A tyrosine, flanked in sequence by a histidine and a serine, stands out among the aromatic and charged side chains on one face of a cold shock domain-containing protein from Pseudonocardiaceae. This protein was the target for a helical minibinder of 73 residues, which was altered in successive trials, each made on the current lead. All structures and binding effects described here were predicted by computation, and none was measured in a laboratory.

The target sequence, possibly one domain of the full protein, was: MESGVEYNGHVEIWHVNDGWGVVGVQGQSSKIWGHYSHIEASGFRSLAIGDRVKIKAEPADQDGYHWRATWIRKEP

The starting binder was: QSKEELQQEAFEALEKERKKFLKDMTKKNAKKYLKKLKKLKKKILKKSKGKISPKFVKGMVDNLADQAEAILQ

The two are predicted to dock like this:
């Protein structure tokens, strides 16, 4: 994975109460830690397991993950 | 008021301050913005009366503070 590159991902874990989760990326073995505040939306910000997303990330150490989202957009 | 509504209101309050900061990203304004985020974090947690996780609010504030913290480094 490369920092700042847009990827196709899917939500694997989403902890609604704590506002964070994990996104798997198409063609990558690395997982991305994401937060409610990273979600770009025109209405309510929500993600659920299985949602398709566009995502950008940066290297980070977060809850045992080595990538943290910088931007997430839920796909239709 | 539901948890989801409180989460959205909390984000909107913080994001409003971020949008103001993004219009004029001086070191002076970065300091003011970070101070406002800390104050809003306390107000949000108090208003929620335990309905919003402290981890949720902390993660939100940390993410919204990134650009201002970078300016002050």
């Amino acid at each position: 994975m490369e920092s700042g590159v847009e990827y196709n991902g899917h939500v694997e874990i989403w902890h609604v109460n704590d506002g964070w989760g994990v996104v798997g990326v198409q063609g990558q073995s690395s997982k991305i830690w994401g937060h409610y505040s990273h979600i770009e939306a025109s209405g309510f910000r929500s993600l659920a397991i299985g949602d398709r997303v566009k995502i950008k990330a940066e290297p980070a150490d977060q809850d045992g993950y080595h990538w943290r989202a910088t931007w997430i957009r839920k796909e239709p | 008021q539901s948890k989801e509504e409180l989460q959205q209101e909390a984000f909107e309050a913080l994001e409003k301050e971020r949008k103001k900061f993004l219009k004029d990203m001086t070191k002076k304004n970065a300091k003011k913005y970070l101070k406002k985020l800390k104050k809003l974090k306390k107000k949000i947690l108090k208003k929620s009366k335990g309905k919003i996780s402290p981890k949720f609010v902390k993660g939100m504030v940390d993410n919204l503070a990134d650009q201002a913290e970078a300016i002050l480094q």

Trial 1 evaluated M60I in helix 3 of the starting binder, which could not be placed reliably on the target, so the contacts of M60 were unknown. The variant was predicted to bind far more strongly and became the current lead. It took up a defined position, with I60 only grazing target H35 and S37. So slight a contact does not explain the gain; the less flexible, branched side chain may have helped this particular sequence settle into place.

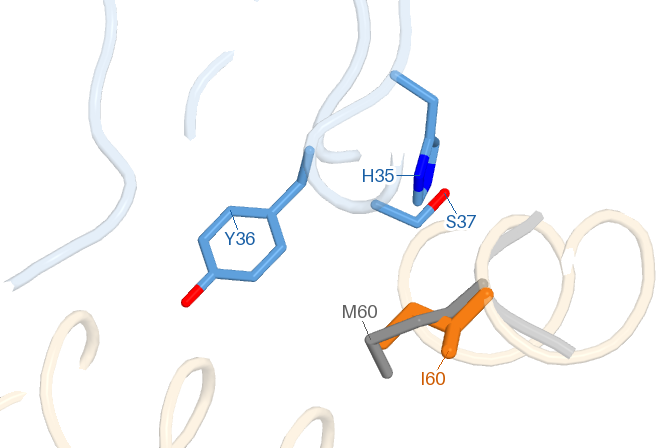
M60I is shown near target H35, Y36 and S37, with the old side chain in gray, the new one in orange and target residues in blue. Each close-up shows one of several predicted models, with close polar atoms joined by dashes; the text counts only contacts that most of the models share.

Trial 2 introduced Q8S+F11Y+K55E. In binder helix 1, Q8 had hydrogen-bonded to target Y36 and leaned on F44, while F11 lay against target Y36, S37 and R45; in helix 3, K55 touched target D18. Affinity was estimated to be far lower than that of the current lead, and no reliable complex emerged. A glutamate beside target D18 could have been repelled, although the three effects could not be separated.

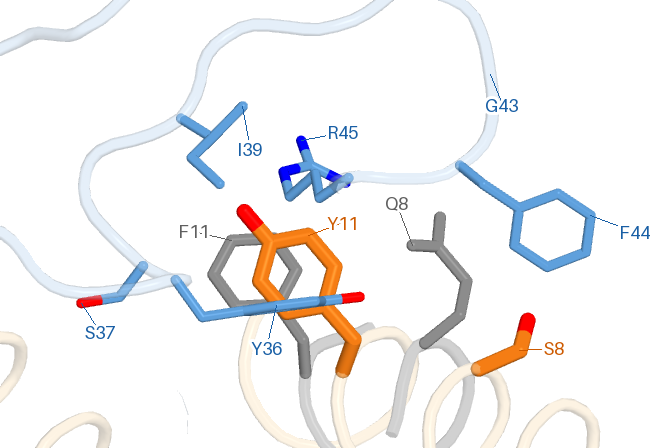
F11Y and Q8S are overlaid on the earlier pose, near target Y36, S37, F44 and R45.

Trial 3 made Q7E+L22E+D62N. Binder Q7 had hydrogen-bonded to the backbone of target V16 and rested against Y36, whereas binder L22 and D62 had no persistent partners on the target. All told, the variant was expected to bind far more weakly, and its placement was uncertain. Burying a charge at position 7 was one possible cause, and loss of a leucine that supported the binder's fold was another.

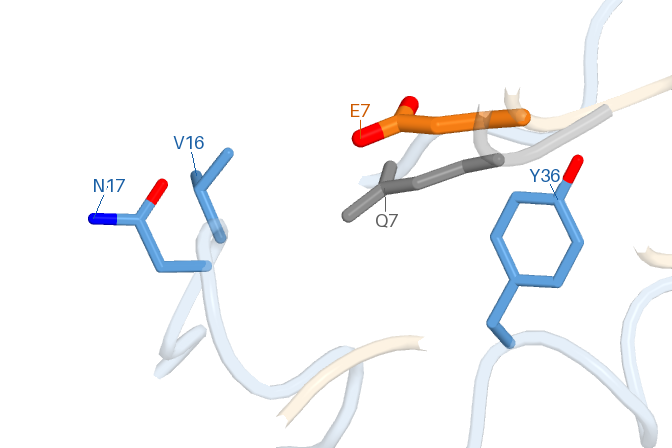
Q7E is shown with target V16, N17 and Y36.

Trial 4 evaluated Q7N+F11S+F56L. Along with the helix 1 contacts of Q7 and F11 around target Y36, this altered binder F56, which sat against target D18, G19 and Y36 and formed a backbone hydrogen bond with H35. Predicted binding was far weaker than for the current lead, with no dependable arrangement of the two chains. All three side chains became smaller, which probably left target Y36 poorly enclosed.

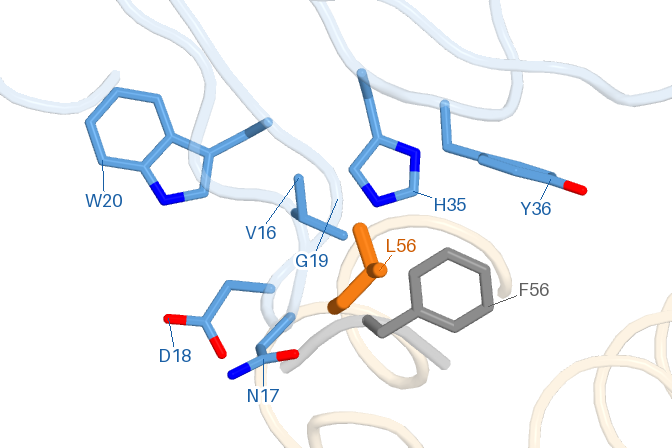
F56L is overlaid on the earlier pose, near target D18, G19, H35 and Y36.

Trial 5, Q7F+Q8V+F56T, replaced the binder's two hydrogen-bonding glutamines and its ring beside target G19, all of which had touched target Y36. The estimated affinity fell far below that of the current lead. The binder could not be positioned with confidence, perhaps because it had lost both polar bonds and aromatic packing; valine and threonine also tend to suit helices poorly.

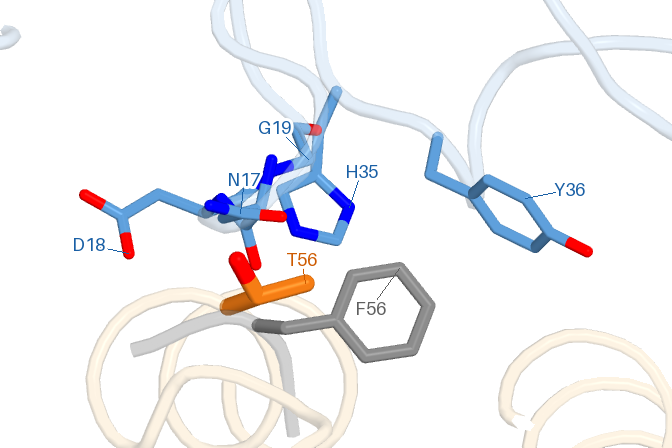
F56T is overlaid on the earlier pose, beside target D18, G19, H35 and Y36.

Trial 6 made N63P in helix 3, where the asparagine had touched and hydrogen-bonded to target S37. Overall, modelled binding was about the same, and the change was not kept. The proline lay against target R68. Binder F56 gained contact with target H35 and a backbone-to-backbone bond with D18, and binder E4 replaced E5 against target F44. However, binder Q7 lost its bond to target V16, and binder K3 its packing against target N17, so gains and losses apparently cancelled.

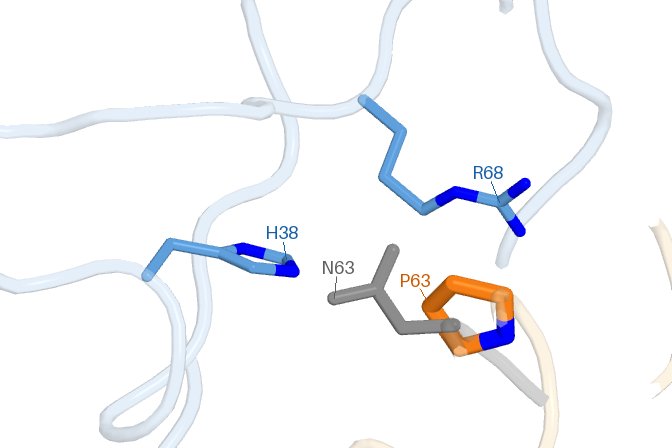
N63P is shown near target H38 and R68, with the old binder laid onto the new pose.

Trial 7 evaluated Q7Y+F11G+E12F in helix 1. Q7 had reached target V16 and Y36, F11 had covered target Y36, S37 and R45, and E12 had made no lasting contact. This binder was computed to bind far more weakly than the current lead and had no well-defined position. Glycine removes the packing surface and destabilizes helices, which may have compounded any crowding from the new rings.

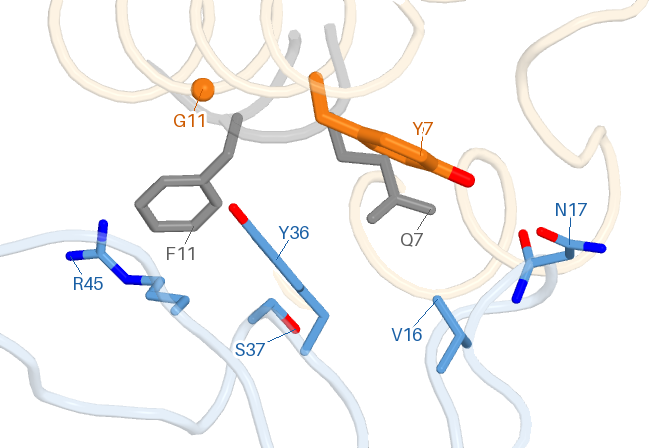
Q7Y and F11G are overlaid on the earlier pose, near target V16, Y36, S37 and R45.

Trial 8 made Q7M alone, removing the amide that bonded to the backbone of target V16 beside Y36. Affinity was estimated to be far lower than that of the current lead, and no trustworthy complex was obtained. Methionine is similar in length to glutamine but lacks its amide, suggesting that the interface, as it then stood, depended on that hydrogen bond.

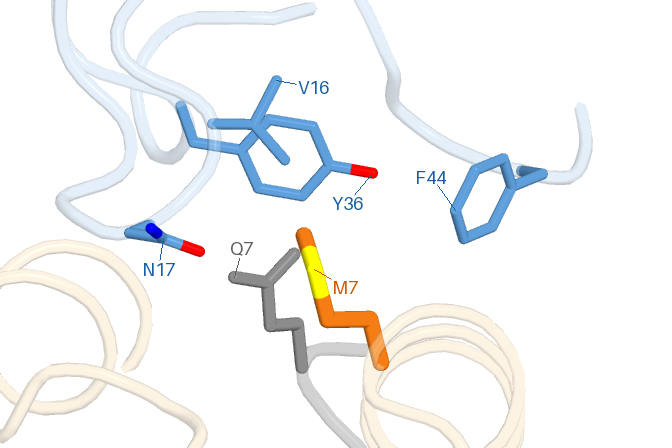
Q7M is shown with target V16, N17, Y36 and F44.

Trial 9 made Q8E, at the glutamine that bonded to target Y36 and leaned on F44. On balance, the variant was predicted to bind more weakly. Binder E8 still touched target F44 but no longer bonded to Y36. Because the shape hardly changed, the cost plausibly came from placing a charged carboxylate next to these rings.

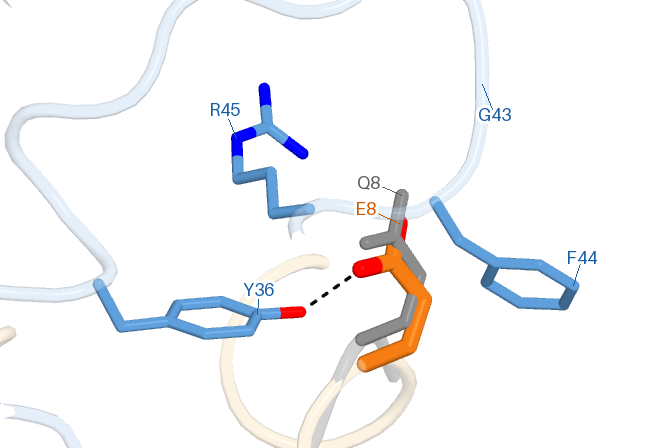
Q8E is shown with target Y36, F44 and R45.

Trial 10 evaluated K3L+F11L+F56L. Binder K3 had touched and hydrogen-bonded to target N17, and both phenylalanines had met target Y36 and its neighbours. Modelled binding was far weaker than for the current lead, and the binder's location became uncertain. Leucine preserves hydrophobicity but offers neither a flat ring nor a polar group, and either loss could have mattered.

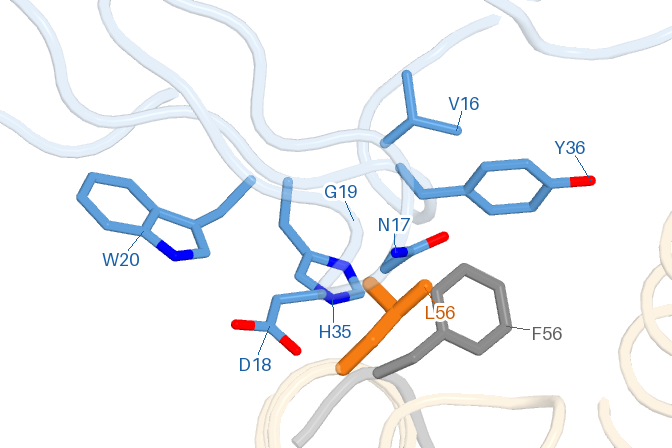
F56L is overlaid on the earlier pose, among target N17, D18, G19, H35 and Y36.

Trial 11 introduced E4Y+F11L+I60T. Binder E4 had only brushed target F44, and binder I60 target H35 and S37, while F11 had rested on target Y36, S37 and R45. The estimated affinity was far below that of the current lead, with no reliable binding geometry. Reduced nonpolar cover around target S37 was a possible reason, though the added tyrosine could also have interfered.

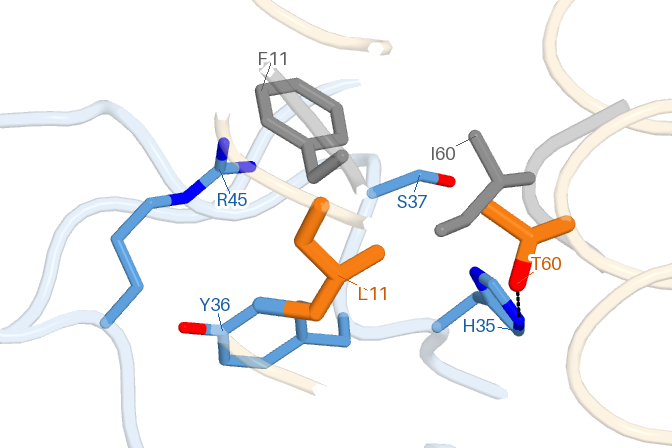
F11L and I60T are shown with target H35, Y36, S37 and R45.

Trial 12 combined Q7M+S53T+N63P. The old residues had all formed hydrogen bonds: Q7 to the backbone of target V16, S53 from a binder loop to target D18, and N63 to target S37. All told, the variant was predicted to bind far more strongly, and it became the current lead with all three changes.

Binder M7 lay against target Y36, T53 kept the bond to target D18, and P63 met target R68. Binder Q8 gained a hydrogen bond to target R45, and both F56 and I60 settled against target H35, although helix 1 gave up some packing with target F44 and Y36. Alone, Q7M had been very harmful and N63P neutral, while S53T was never isolated. The changes therefore seemed to act together, perhaps by seating the binder so that the bond to target V16 became dispensable.

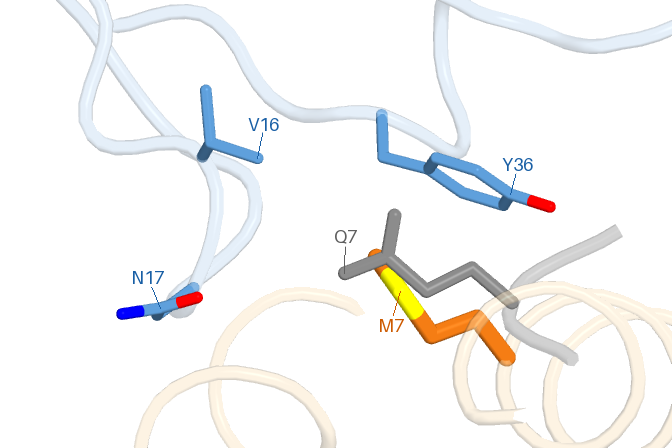
Q7M is shown beside target V16, N17 and Y36.

Trial 13 evaluated Q8Y+T53Y+K55N. Binder Q8 had bonded to target Y36 and R45, and T53 to target D18; K55 had lain along target D18 and W20 and formed a salt bridge with target D63. The variant was expected to bind far more weakly than the current lead and could not be placed reliably. Bulky tyrosines may have disrupted close polar contacts, while asparagine lacked the reach and charge of lysine.

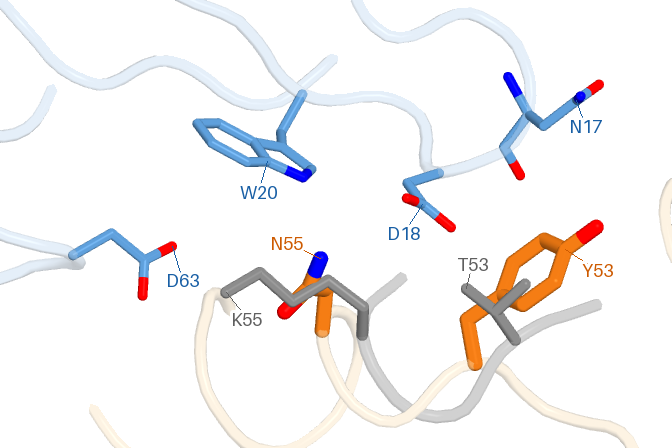
K55N and T53Y are shown with target N17, D18, W20 and D63.

Trial 14 made M7E, replacing the methionine that rested on target Y36. Affinity was estimated to be lower than that of the current lead. The glutamate still touched Y36, but binder K3 lost its hydrogen bond to target N17. A carboxylate is costly to remove from water and probably suited this aromatic surface less well than a neutral side chain.

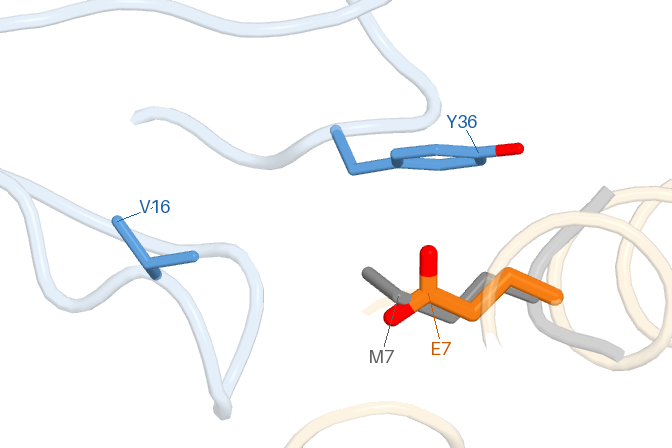
M7E is shown with target V16 and Y36.

Trial 15, I60M, restored the starting residue where isoleucine now contacted target H35. Overall, computed binding was essentially unchanged, and I60 was retained. The methionine touched target H35, Y36 and S37 and made a backbone hydrogen bond with H35, but binder Q8 lost its bond to target Y36 and binder D62 its contact with target Q62. The large early advantage of isoleucine thus appeared to depend on the surrounding sequence.

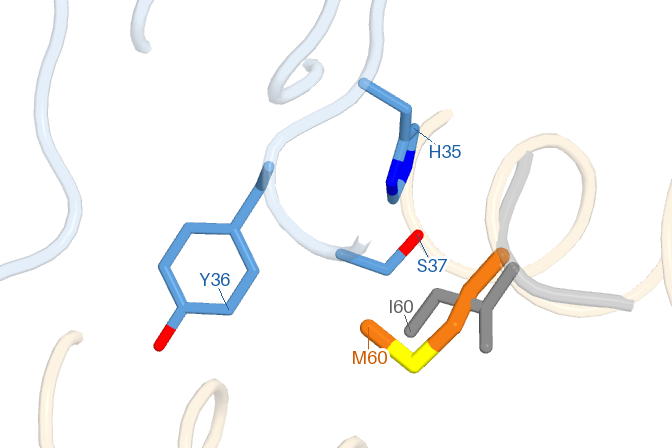
I60M is shown with target H35, Y36 and S37.

Trial 16 evaluated I60H at the same contact with target H35. This binder was predicted to bind far more weakly than the current lead, and no convincing complex formed. Since isoleucine and methionine were both accepted, the position seemed to need an aliphatic side chain and to accommodate a rigid, polar ring poorly.

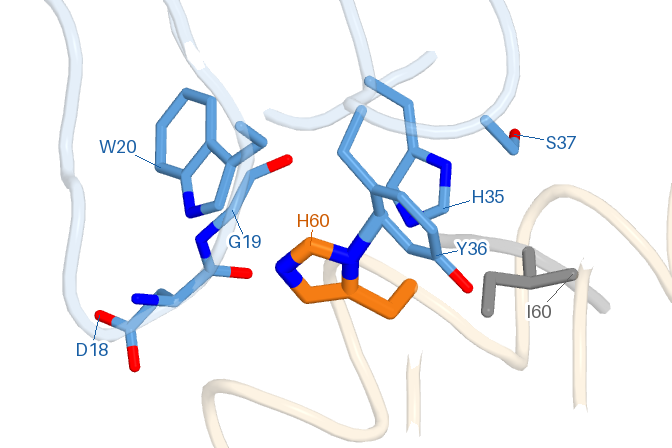
I60H is shown near target W20, H35, Y36 and S37.

Trial 17 introduced K3Q+F11H+K58Q. Binder K3 had bonded to target N17, F11 had rested against target S37 and R45, and K58 had just reached target Q62. The estimated affinity was higher than that of the current lead, and all three changes were carried forward. Q3 kept the bond to target N17, H11 touched only target S37, and Q58 had no regular partner, while binder Q8 lost its side-chain bonds to target Y36 and R45. These contacts did not explain the improvement, and no single change could be credited.

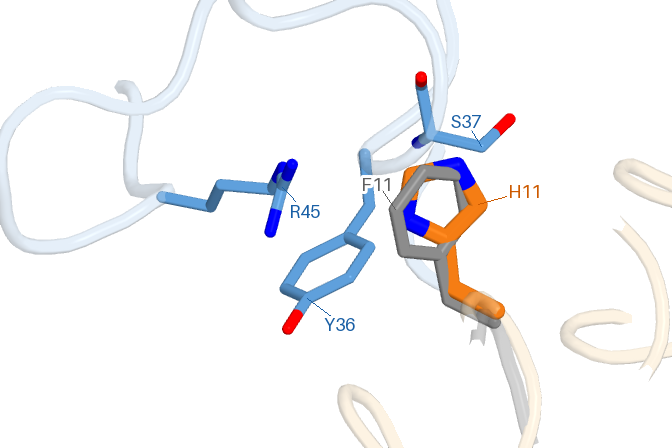
F11H is shown with target Y36, S37 and R45.

Trial 18 made Q8H, at a residue now linked to target Y36 only by a backbone hydrogen bond. On the whole, modelled binding was about the same, so Q8 stayed. Histidine preserved that bond, suggesting that in this setting another largely neutral, polar side chain could serve equally well.

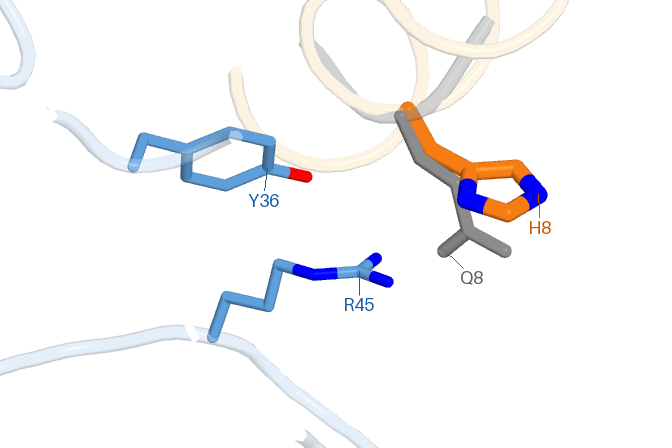
Q8H is shown with target Y36 and R45.

Trial 19 evaluated Q3K+I60Q+P63E, at binder residues that had contacted target N17, H35 and R68, respectively. Predicted binding was far weaker than for the current lead, and the chains had no dependable arrangement. Lysine had bonded from position 3 before, so the polar residue at 60 or the loss of proline seemed likelier causes. The possibility of pairing glutamate with target R68 did not rescue the combination.

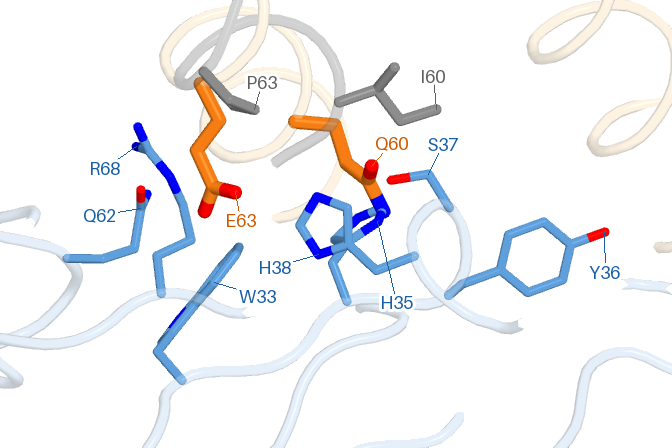
I60Q and P63E are overlaid on the earlier pose, near target H35, S37, H38 and R68.

The best design overall came from trial 17 and carried K3Q+Q7M+F11H+S53T+K58Q+M60I+N63P. It was predicted to bind far more strongly than the starting binder, through a confidently modelled interface.

Its sequence was: QSQEELMQEAHEALEKERKKFLKDMTKKNAKKYLKKLKKLKKKILKKSKGKITPKFVQGIVDPLADQAEAILQ

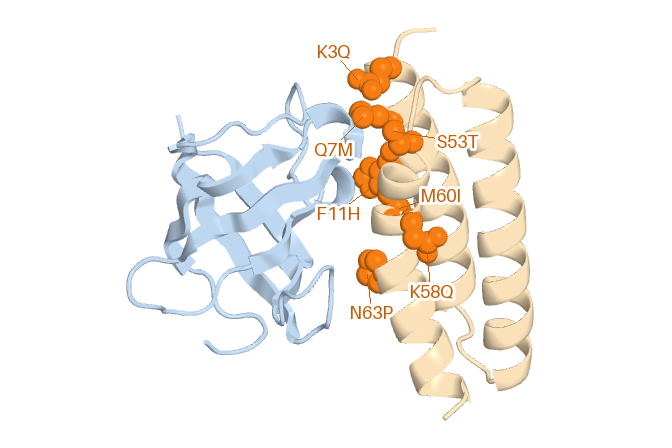
The final complex is shown with the target in pale blue, the binder in pale orange and the side chains that differ from the start as orange spheres.

Taken together, the predictions favored a binder that surrounded target H35 and Y36 with two helices. From helix 3, an aromatic F56 spanned target D18, G19, H35 and Y36, supported by isoleucine or methionine at binder position 60. Every variant lacking F56 fared far worse, although it was never replaced alone. Helix 1 supplied a hydrogen-bonding residue at position 3 for target N17, E4 against target F44, and neutral residues at 7 and 8 beside target Y36. Glutamine or histidine served at 8, whereas methionine at 7 was favored only in the company of T53 and P63. At binder position 11, each lead kept a ring, phenylalanine or histidine, against target S37.

Around this centre, the favored design matched the target's polar groups: a small hydroxyl side chain at 53 for target D18, a long cationic K55 for target W20 and D63, D62 bonded to target Q62, and P63 with an acidic D66 against target R68. The predictions argued against glutamate at binder positions 7 or 8 and histidine at 60 and, less certainly, against other polar residues at 60 or shrinking the rings at 11 and 56. They also favored judging each change in context, since the same residue could be a liability in one binder sequence and acceptable in another.